# Substitutions at the interface of a minibinder for 6-carboxy-5,6,7,8-tetrahydropterin synthase

The target was 6-carboxy-5,6,7,8-tetrahydropterin synthase from unclassified Planctomycetota.

Target sequence: MYELTINTNFAAAHNLRHYKGSCERLHGHNYEVEIAIVSKSTDKLGMVMDFKKVKKILKETLAEFDHHYLNELKWFKKENPSAEKIAETLYKLLAVRFRKDVKLSYVKVWESADCASKYSAE

Starting binder sequence: RNRGEMTPRQFFRFVVDMFRRTRGRFSPEIKRLAIEALEEDRRESRDEELRRELRALIELIRRR

A model of the two together, with the target as the first chain:
């Protein structure tokens, strides 16, 4: 199995509905996003997929989130945009963007320097 | 590494950018929430330049 990992980031604001504490107030995060794609094979150039193509797919998907108030986005009108739900949502949006011979393994979302949520295929 | 919760200055810049992207048209919900958060940051800040910038941004958002 070959695995490619790509990191990027986006900035967004959210509030966690019905949560007692500072998270009820609108606040912003610089999120870091890591994705991993896997394949059993490489092409004639020895690549699973061009990193530029993977980055483009990731960037296009994140454009829906970047510099937005997440709670008003269609995926989060009824669900709080927690790091867990952001990772799950991104996974579902990204998973359909790759060729059949390449699988999205996980999406990992860092909401702070030391805290992340990961959503996996399994 | 720049990941994590935004500082007051980062959040100020973020709200400016978000306001520009919406062409100065926040929904009533984001308008209320943004003003509330910016007012709290303004009250807590000891950075006089940031306090002035926050006051100006709050006023701009209220007018729209």
């Amino acid at each position: 199995m070959y695995e490619l990992t790509i990191n990027t980031n986006f900035a967004a604001a959210h509030n966690l509905r019905h949560y007692k504490g500072s998270c009820e107030r609108l606040h912003g995060h610089n999120y870091e996003v890591e994705i991993a794609i896997v394949s059993k094979s490489t092409d004639k150039l020895g690549m699973v997929m061009d990193f530029k193509k993977v980055k483009k797919i990731l960037k296009e998907t994140l454009a829906e989130f970047d510099h937005h108030y997440l709670n008003e986005l269609k995926w989060f009108k009824k669900e709080n945009p927690s790091a867990e739900k952001i990772a799950e949502t991104l996974y579902k949006l990204l998973a359909v963007r790759f060729r059949k011979d390449v699988k999205l393994s996980y999406v990992k979302v860092w909401e702070s320097a030391d805290c992340a949520s990961k959503y996996s295929a399994e | 590494r720049n990941r994590g919760e935004m500082t007051p200055r980062q959040f100020f810049r973020f709200v400016v950018d978000m306001f520009r992207r919406t062409r100065g048209r926040f929904s009533p919900e984001i308008k209320r929430l943004a003003i509330e958060a910016l007012e709290e940051d303004r009250r807590e800040s000891r950075d006089e330049e940031l306090r002035r910038e926050l006051r100006a941004l709050i006023e701009l958002i209220r007018r729209r």

All structures and outcomes described here were computational predictions, not measurements.

## Helix 2 and the N-terminal loop

Step 1 changed binder isoleucine 30 to leucine, and predicted engagement with the target intensified. Both side chains lay against target Leu26 and Tyr69 from helix 2, so the gain may have reflected a better-fitting shape. Nearby, binder Ser27 gained a hydrogen bond to target Glu72, while binder Glu29 lost one to target Tyr69. Leu30 was carried forward.

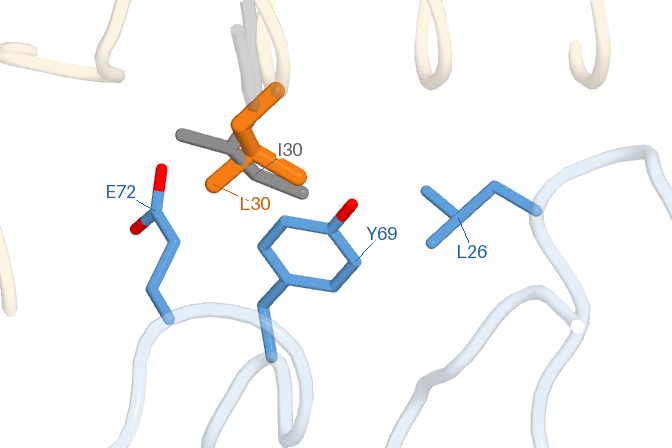
Isoleucine 30 to leucine, with the old side chain in gray, the new one in orange, and target Leu26, Tyr69 and Glu72 in blue. The close-ups each come from a single predicted structure, whose polar contacts are dashed; only those that persist from model to model count as bonds in the text.

In step 2, changing binder glutamate 5 to proline made modelled binding no different from that of the best design so far. This loop residue exchanged contact with target His27 for contact with His29 and Ser112, apparently an even trade. Glu5 was retained.

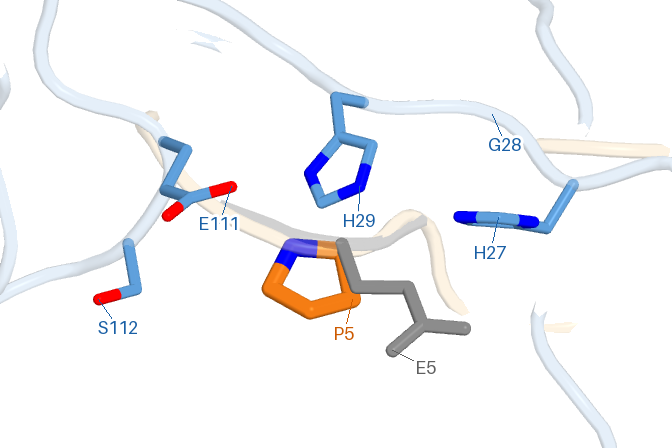
Glutamate 5 to proline, near target His27, His29 and Ser112.

## The two helices

Step 3 changed binder arginine 3 to lysine and phenylalanine 14 to asparagine. Versus the best design so far, this was predicted to be the weaker binder, and it was dropped. In the loop, Lys3 kept the salt bridge to target Glu32 but lost the hydrogen bonds to the backbone of Ser112 and Ala113. In helix 1, Asn14 hydrogen-bonded to target His67 but no longer covered Ala11 and Ala13. A small polar group plausibly suited that nonpolar patch less than a ring, although the two effects were not separated.

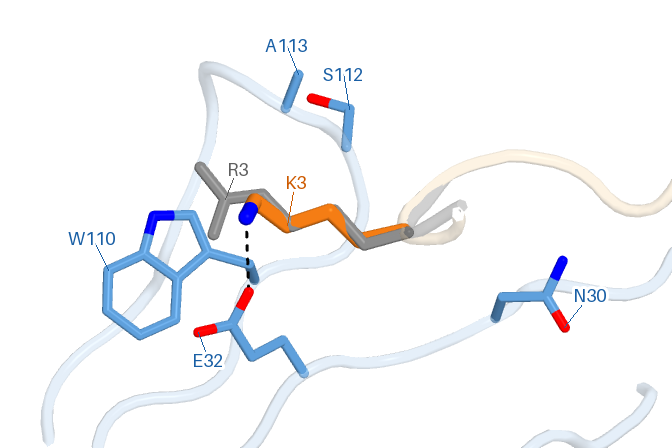
Arginine 3 to lysine, near target Glu32, Trp110, Ser112 and Ala113.

Step 4 changed binder leucine 30 to valine and alanine 34 to lysine. Under these substitutions, computed affinity moved sharply downward. The shorter Val30 no longer reached target Leu26, and Lys34 placed a long, charged side chain against that nonpolar residue. Binder Met18 also lost contact with target Tyr69, and the hydrogen bond from binder Ser27 disappeared. Either substitution could have disturbed the fit of helix 2, and neither was kept.

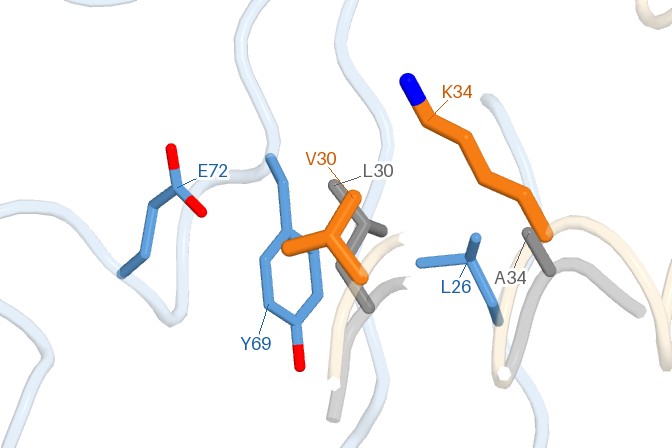
Leucine 30 to valine and alanine 34 to lysine, with target Leu26, Tyr69 and Glu72.

When binder alanine 37 was changed to asparagine and glutamate 40 to alanine in step 5, binding was expected to be poorer. Asn37 replaced a nonpolar contact with target Leu26 by a hydrogen bond to its backbone. Ala40 gave up the salt bridge to target Arg25 and only grazed it. The new polar bond seemingly did not make up for what helix 2 had lost, and the pair was discarded.

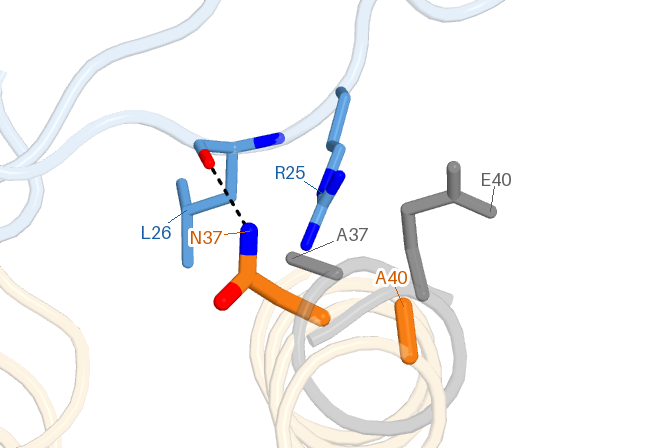
Alanine 37 to asparagine and glutamate 40 to alanine, beside target Arg25 and Leu26.

Step 6 changed binder phenylalanine 11 to tryptophan, and predicted engagement remained steady. The larger ring in helix 1 still covered target Leu26, His27 and Gly28 and extended to Ala13, while binder Arg3 lost its hydrogen bond to target Ser112. The site appeared to accept extra bulk without rewarding it, and Phe11 stayed.

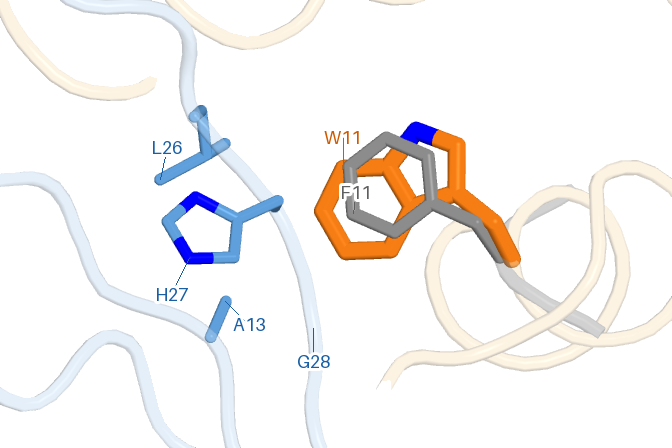
Phenylalanine 11 to tryptophan, with target Ala13, Leu26, His27 and Gly28.

## The loop along the target's strands

In step 7, changing binder arginine 3 to serine made no appreciable difference to computed binding. Serine lost the salt bridge to target Glu32 but still touched Trp110 and hydrogen-bonded to the Ser112 backbone. Binder Arg1 now paired with target Glu32 and rested on Trp110, which may have compensated. Arg3 was retained.

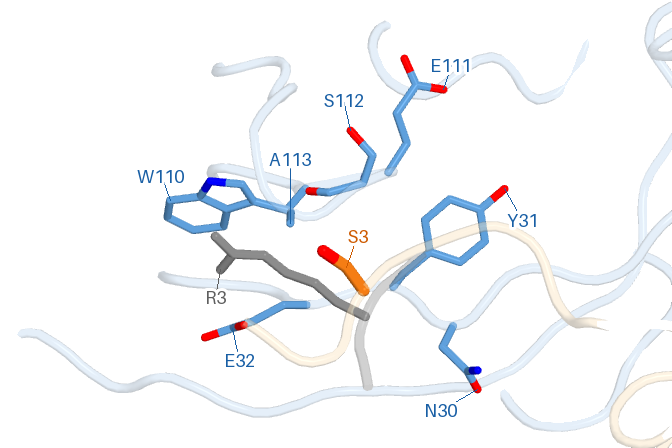
Arginine 3 to serine, near target Tyr31, Glu32, Trp110 and Ser112.

Step 8 changed binder arginine 3 to lysine and leucine 30 to alanine. Against the best design so far, the variant was modelled as the weaker binder and was set aside. Lys3 again kept its salt bridge without the hydrogen bonds to the target backbone. Ala30, like valine earlier, touched target Tyr69 but fell short of Leu26. This suggested that position 30 needed to span both, though a cost from the lysine could not be excluded.

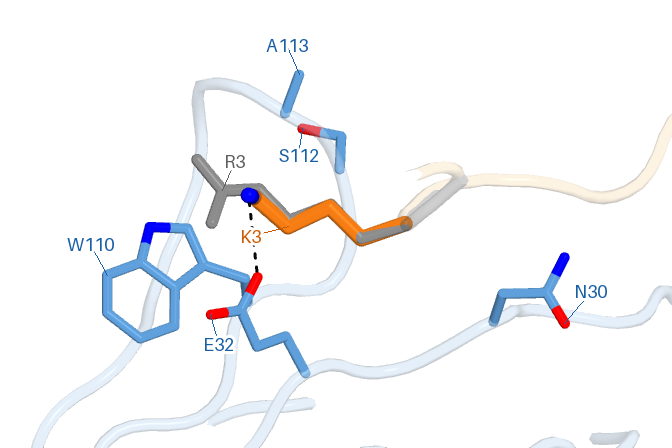
Arginine 3 to lysine, with target Asn30, Glu32, Trp110 and Ser112.

Under the substitution of binder methionine 6 to leucine in step 9, predicted affinity did not move. Leucine lost contact with target Ala11 but still lay along Gly28, His29 and Asn30. The backbone hydrogen bond to target Gly28 also survived, and together these probably sufficed to hold the loop. Leucine was not adopted.

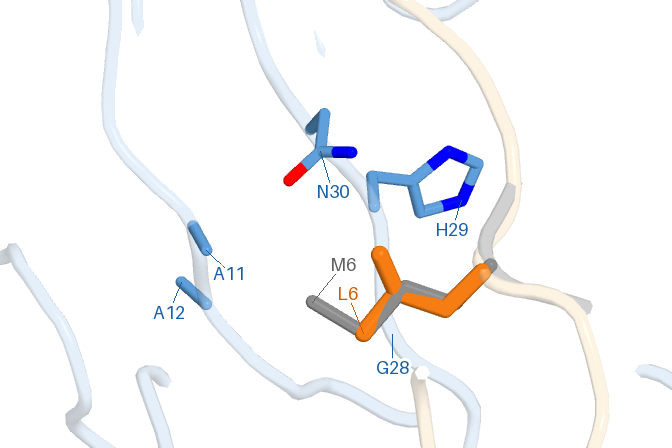
Methionine 6 to leucine, with target Ala11, Gly28, His29 and Asn30.

## Helix 2 beside target Arg25 and Leu26

When binder leucine 33 was changed to phenylalanine and alanine 37 to isoleucine in step 10, binding was predicted to be poorer. Both larger residues stayed on target Leu26, with the phenylalanine also reaching Asn15 and the isoleucine Arg25. However, binder Phe11, Met18 and Glu40 lost their close fit against target His27, Tyr69 and Arg25, respectively. The added bulk may have shifted how the helices sat, and the pair was dropped.

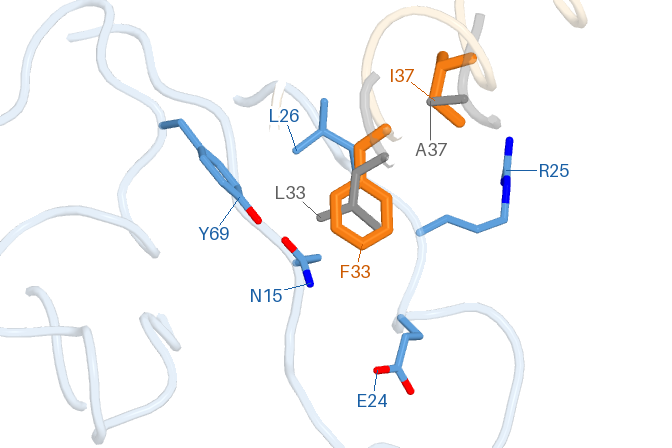
Leucine 33 to phenylalanine and alanine 37 to isoleucine, near target Asn15, Arg25, Leu26 and Tyr69.

Step 11 changed binder arginine 3 to tryptophan and glutamate 40 to tyrosine, and modelled engagement held steady. Trp3 left target Trp110, Ser112 and Ala113 and lay against Asn9, Asn30 and Glu32, while Tyr40 rested on target Arg25. Both positions lost their salt bridges, perhaps offset by the broad aromatic surfaces. Neither substitution was carried forward.

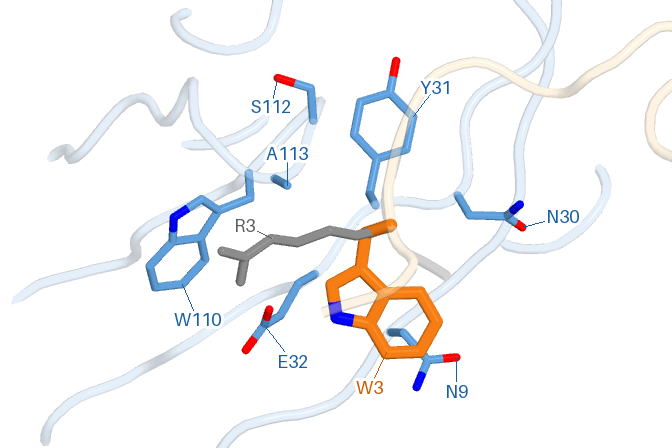
Arginine 3 to tryptophan, with target Asn9, Asn30, Glu32 and Trp110.

In step 12, changing binder alanine 34 to serine made predicted binding no different. Both small side chains only brushed target Leu26, so the added hydroxyl presumably had little to act on. Ala34 stayed.

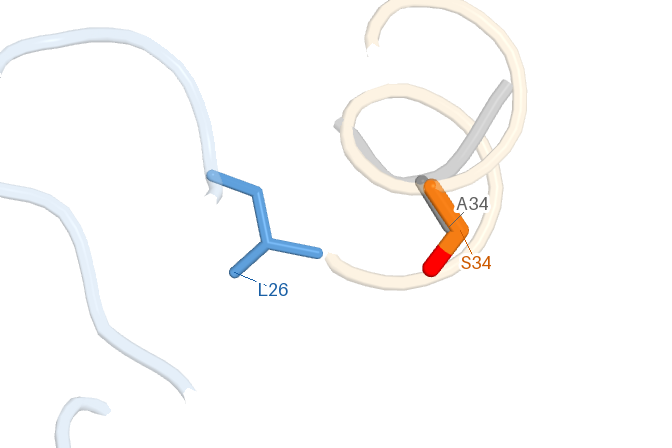
Alanine 34 to serine, beside target Leu26.

Step 13 changed binder glutamate 40 to leucine. Compared with the best design so far, this was computed to be about an equally good binder, and Glu40 was retained. Leucine lay against target Arg25 without a salt bridge, as tyrosine had. Charge therefore seemed dispensable here, suggesting that the loss in step 5 came from shortening this side chain, from Asn37, or from both.

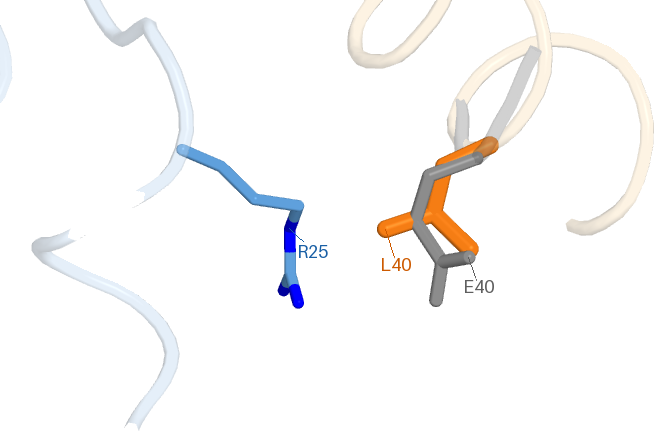
Glutamate 40 to leucine, beside target Arg25.

## Helix 1 and the preceding loop

Step 14 changed binder arginine 3 to lysine and methionine 18 to glutamine, and expected affinity moved downward. Met18 had nestled against target His68 and Tyr69, whereas the polar glutamine only skimmed them. Lys3 once more lacked arginine's hydrogen bonds to the target backbone, so either substitution may have contributed. A new salt bridge from binder Glu36 to target Arg25 evidently did not compensate, and the pair was discarded.

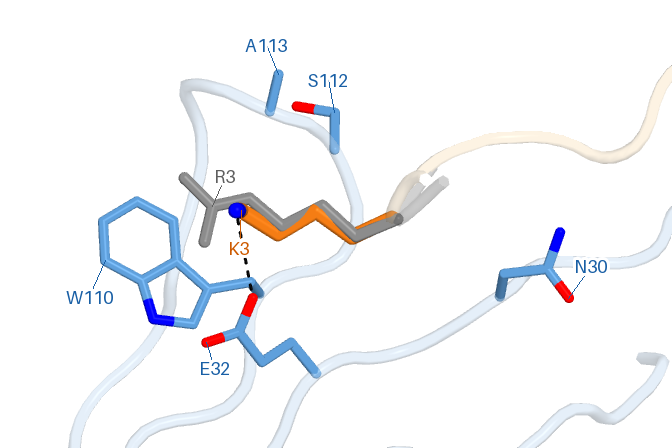
Arginine 3 to lysine, alongside target Glu32, Trp110, Ser112 and Ala113.

When binder asparagine 2 was changed to proline and methionine 6 to phenylalanine in step 15, binding was predicted to be better. The contacts changed little and did not explain the gain. Pro2, like asparagine, hardly met target Asn30. Phe6 covered the same target Ala11, Gly28, His29 and Asn30 as methionine and kept the backbone hydrogen bond to Gly28. The ring may have filled this site more fully, or proline may have stiffened the loop. Both substitutions were carried forward.

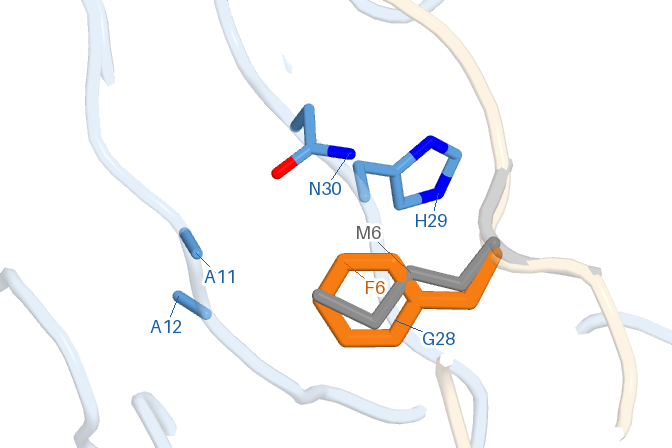
Methionine 6 to phenylalanine, with target Ala11, Gly28, His29 and Asn30.

Step 16 changed binder phenylalanine 11 to tryptophan and arginine 21 to proline, and predicted engagement faded sharply. Trp11 made the same contacts as in step 6, but Pro21 lost arginine's hold on target His67, and binder Met18 came away from target Tyr69. Because tryptophan alone had been tolerated in an earlier background, the likelier cause was proline, which tends to distort helices. Neither was kept.

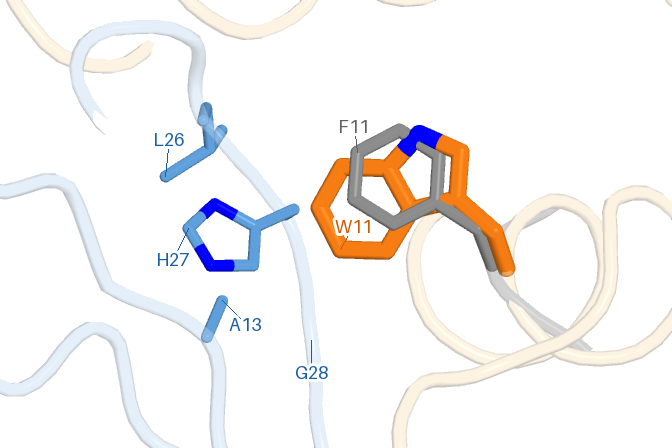
Phenylalanine 11 to tryptophan, near target Ala13, Leu26, His27 and Gly28.

## The interface as a whole

The best design overall came from step 15 and combined asparagine 2 to proline, methionine 6 to phenylalanine and isoleucine 30 to leucine. It was predicted to bind far better than the starting design, and its interface was modelled with confidence.

Final binder sequence: RPRGEFTPRQFFRFVVDMFRRTRGRFSPELKRLAIEALEEDRRESRDEELRRELRALIELIRRR

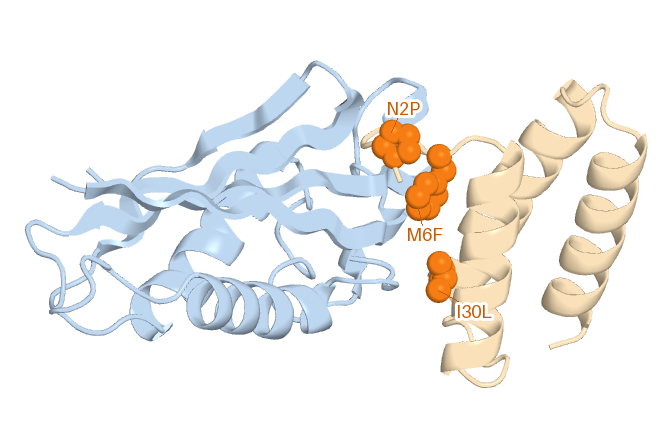
The final complex, with the target in pale blue, the binder in pale orange and the side chains that differ from the start as orange spheres.

The predictions favored a closely fitted nonpolar surface around target Leu26 and Tyr69. Leucine served best among the residues tried at binder position 30, accompanied by Met18, an aromatic residue at position 11 and small residues at 34 and 37. In helix 1, binder Phe14 covered target Ala11 to Ala13 and joined binder Arg21 against target His67. In the loop, the favored arrangement had backbone hydrogen bonds from binder positions 4 and 6 to target Asn30 and Gly28, with a large nonpolar side chain at position 6, preferably phenylalanine paired with Pro2. The salt bridges at binder positions 3 and 40 appeared replaceable when other contacts remained or took over.

The predictions disfavored variants with a shortened residue at binder position 30, polar residues at 14, 18 or 37, lysine at 3 or 34, added bulk at 33 and 37, or proline at 21. Each of these was tested within a pair, so its individual cost remained uncertain. Many of those variants also loosened binder Met18 from target Tyr69, which suggested that this contact was worth preserving.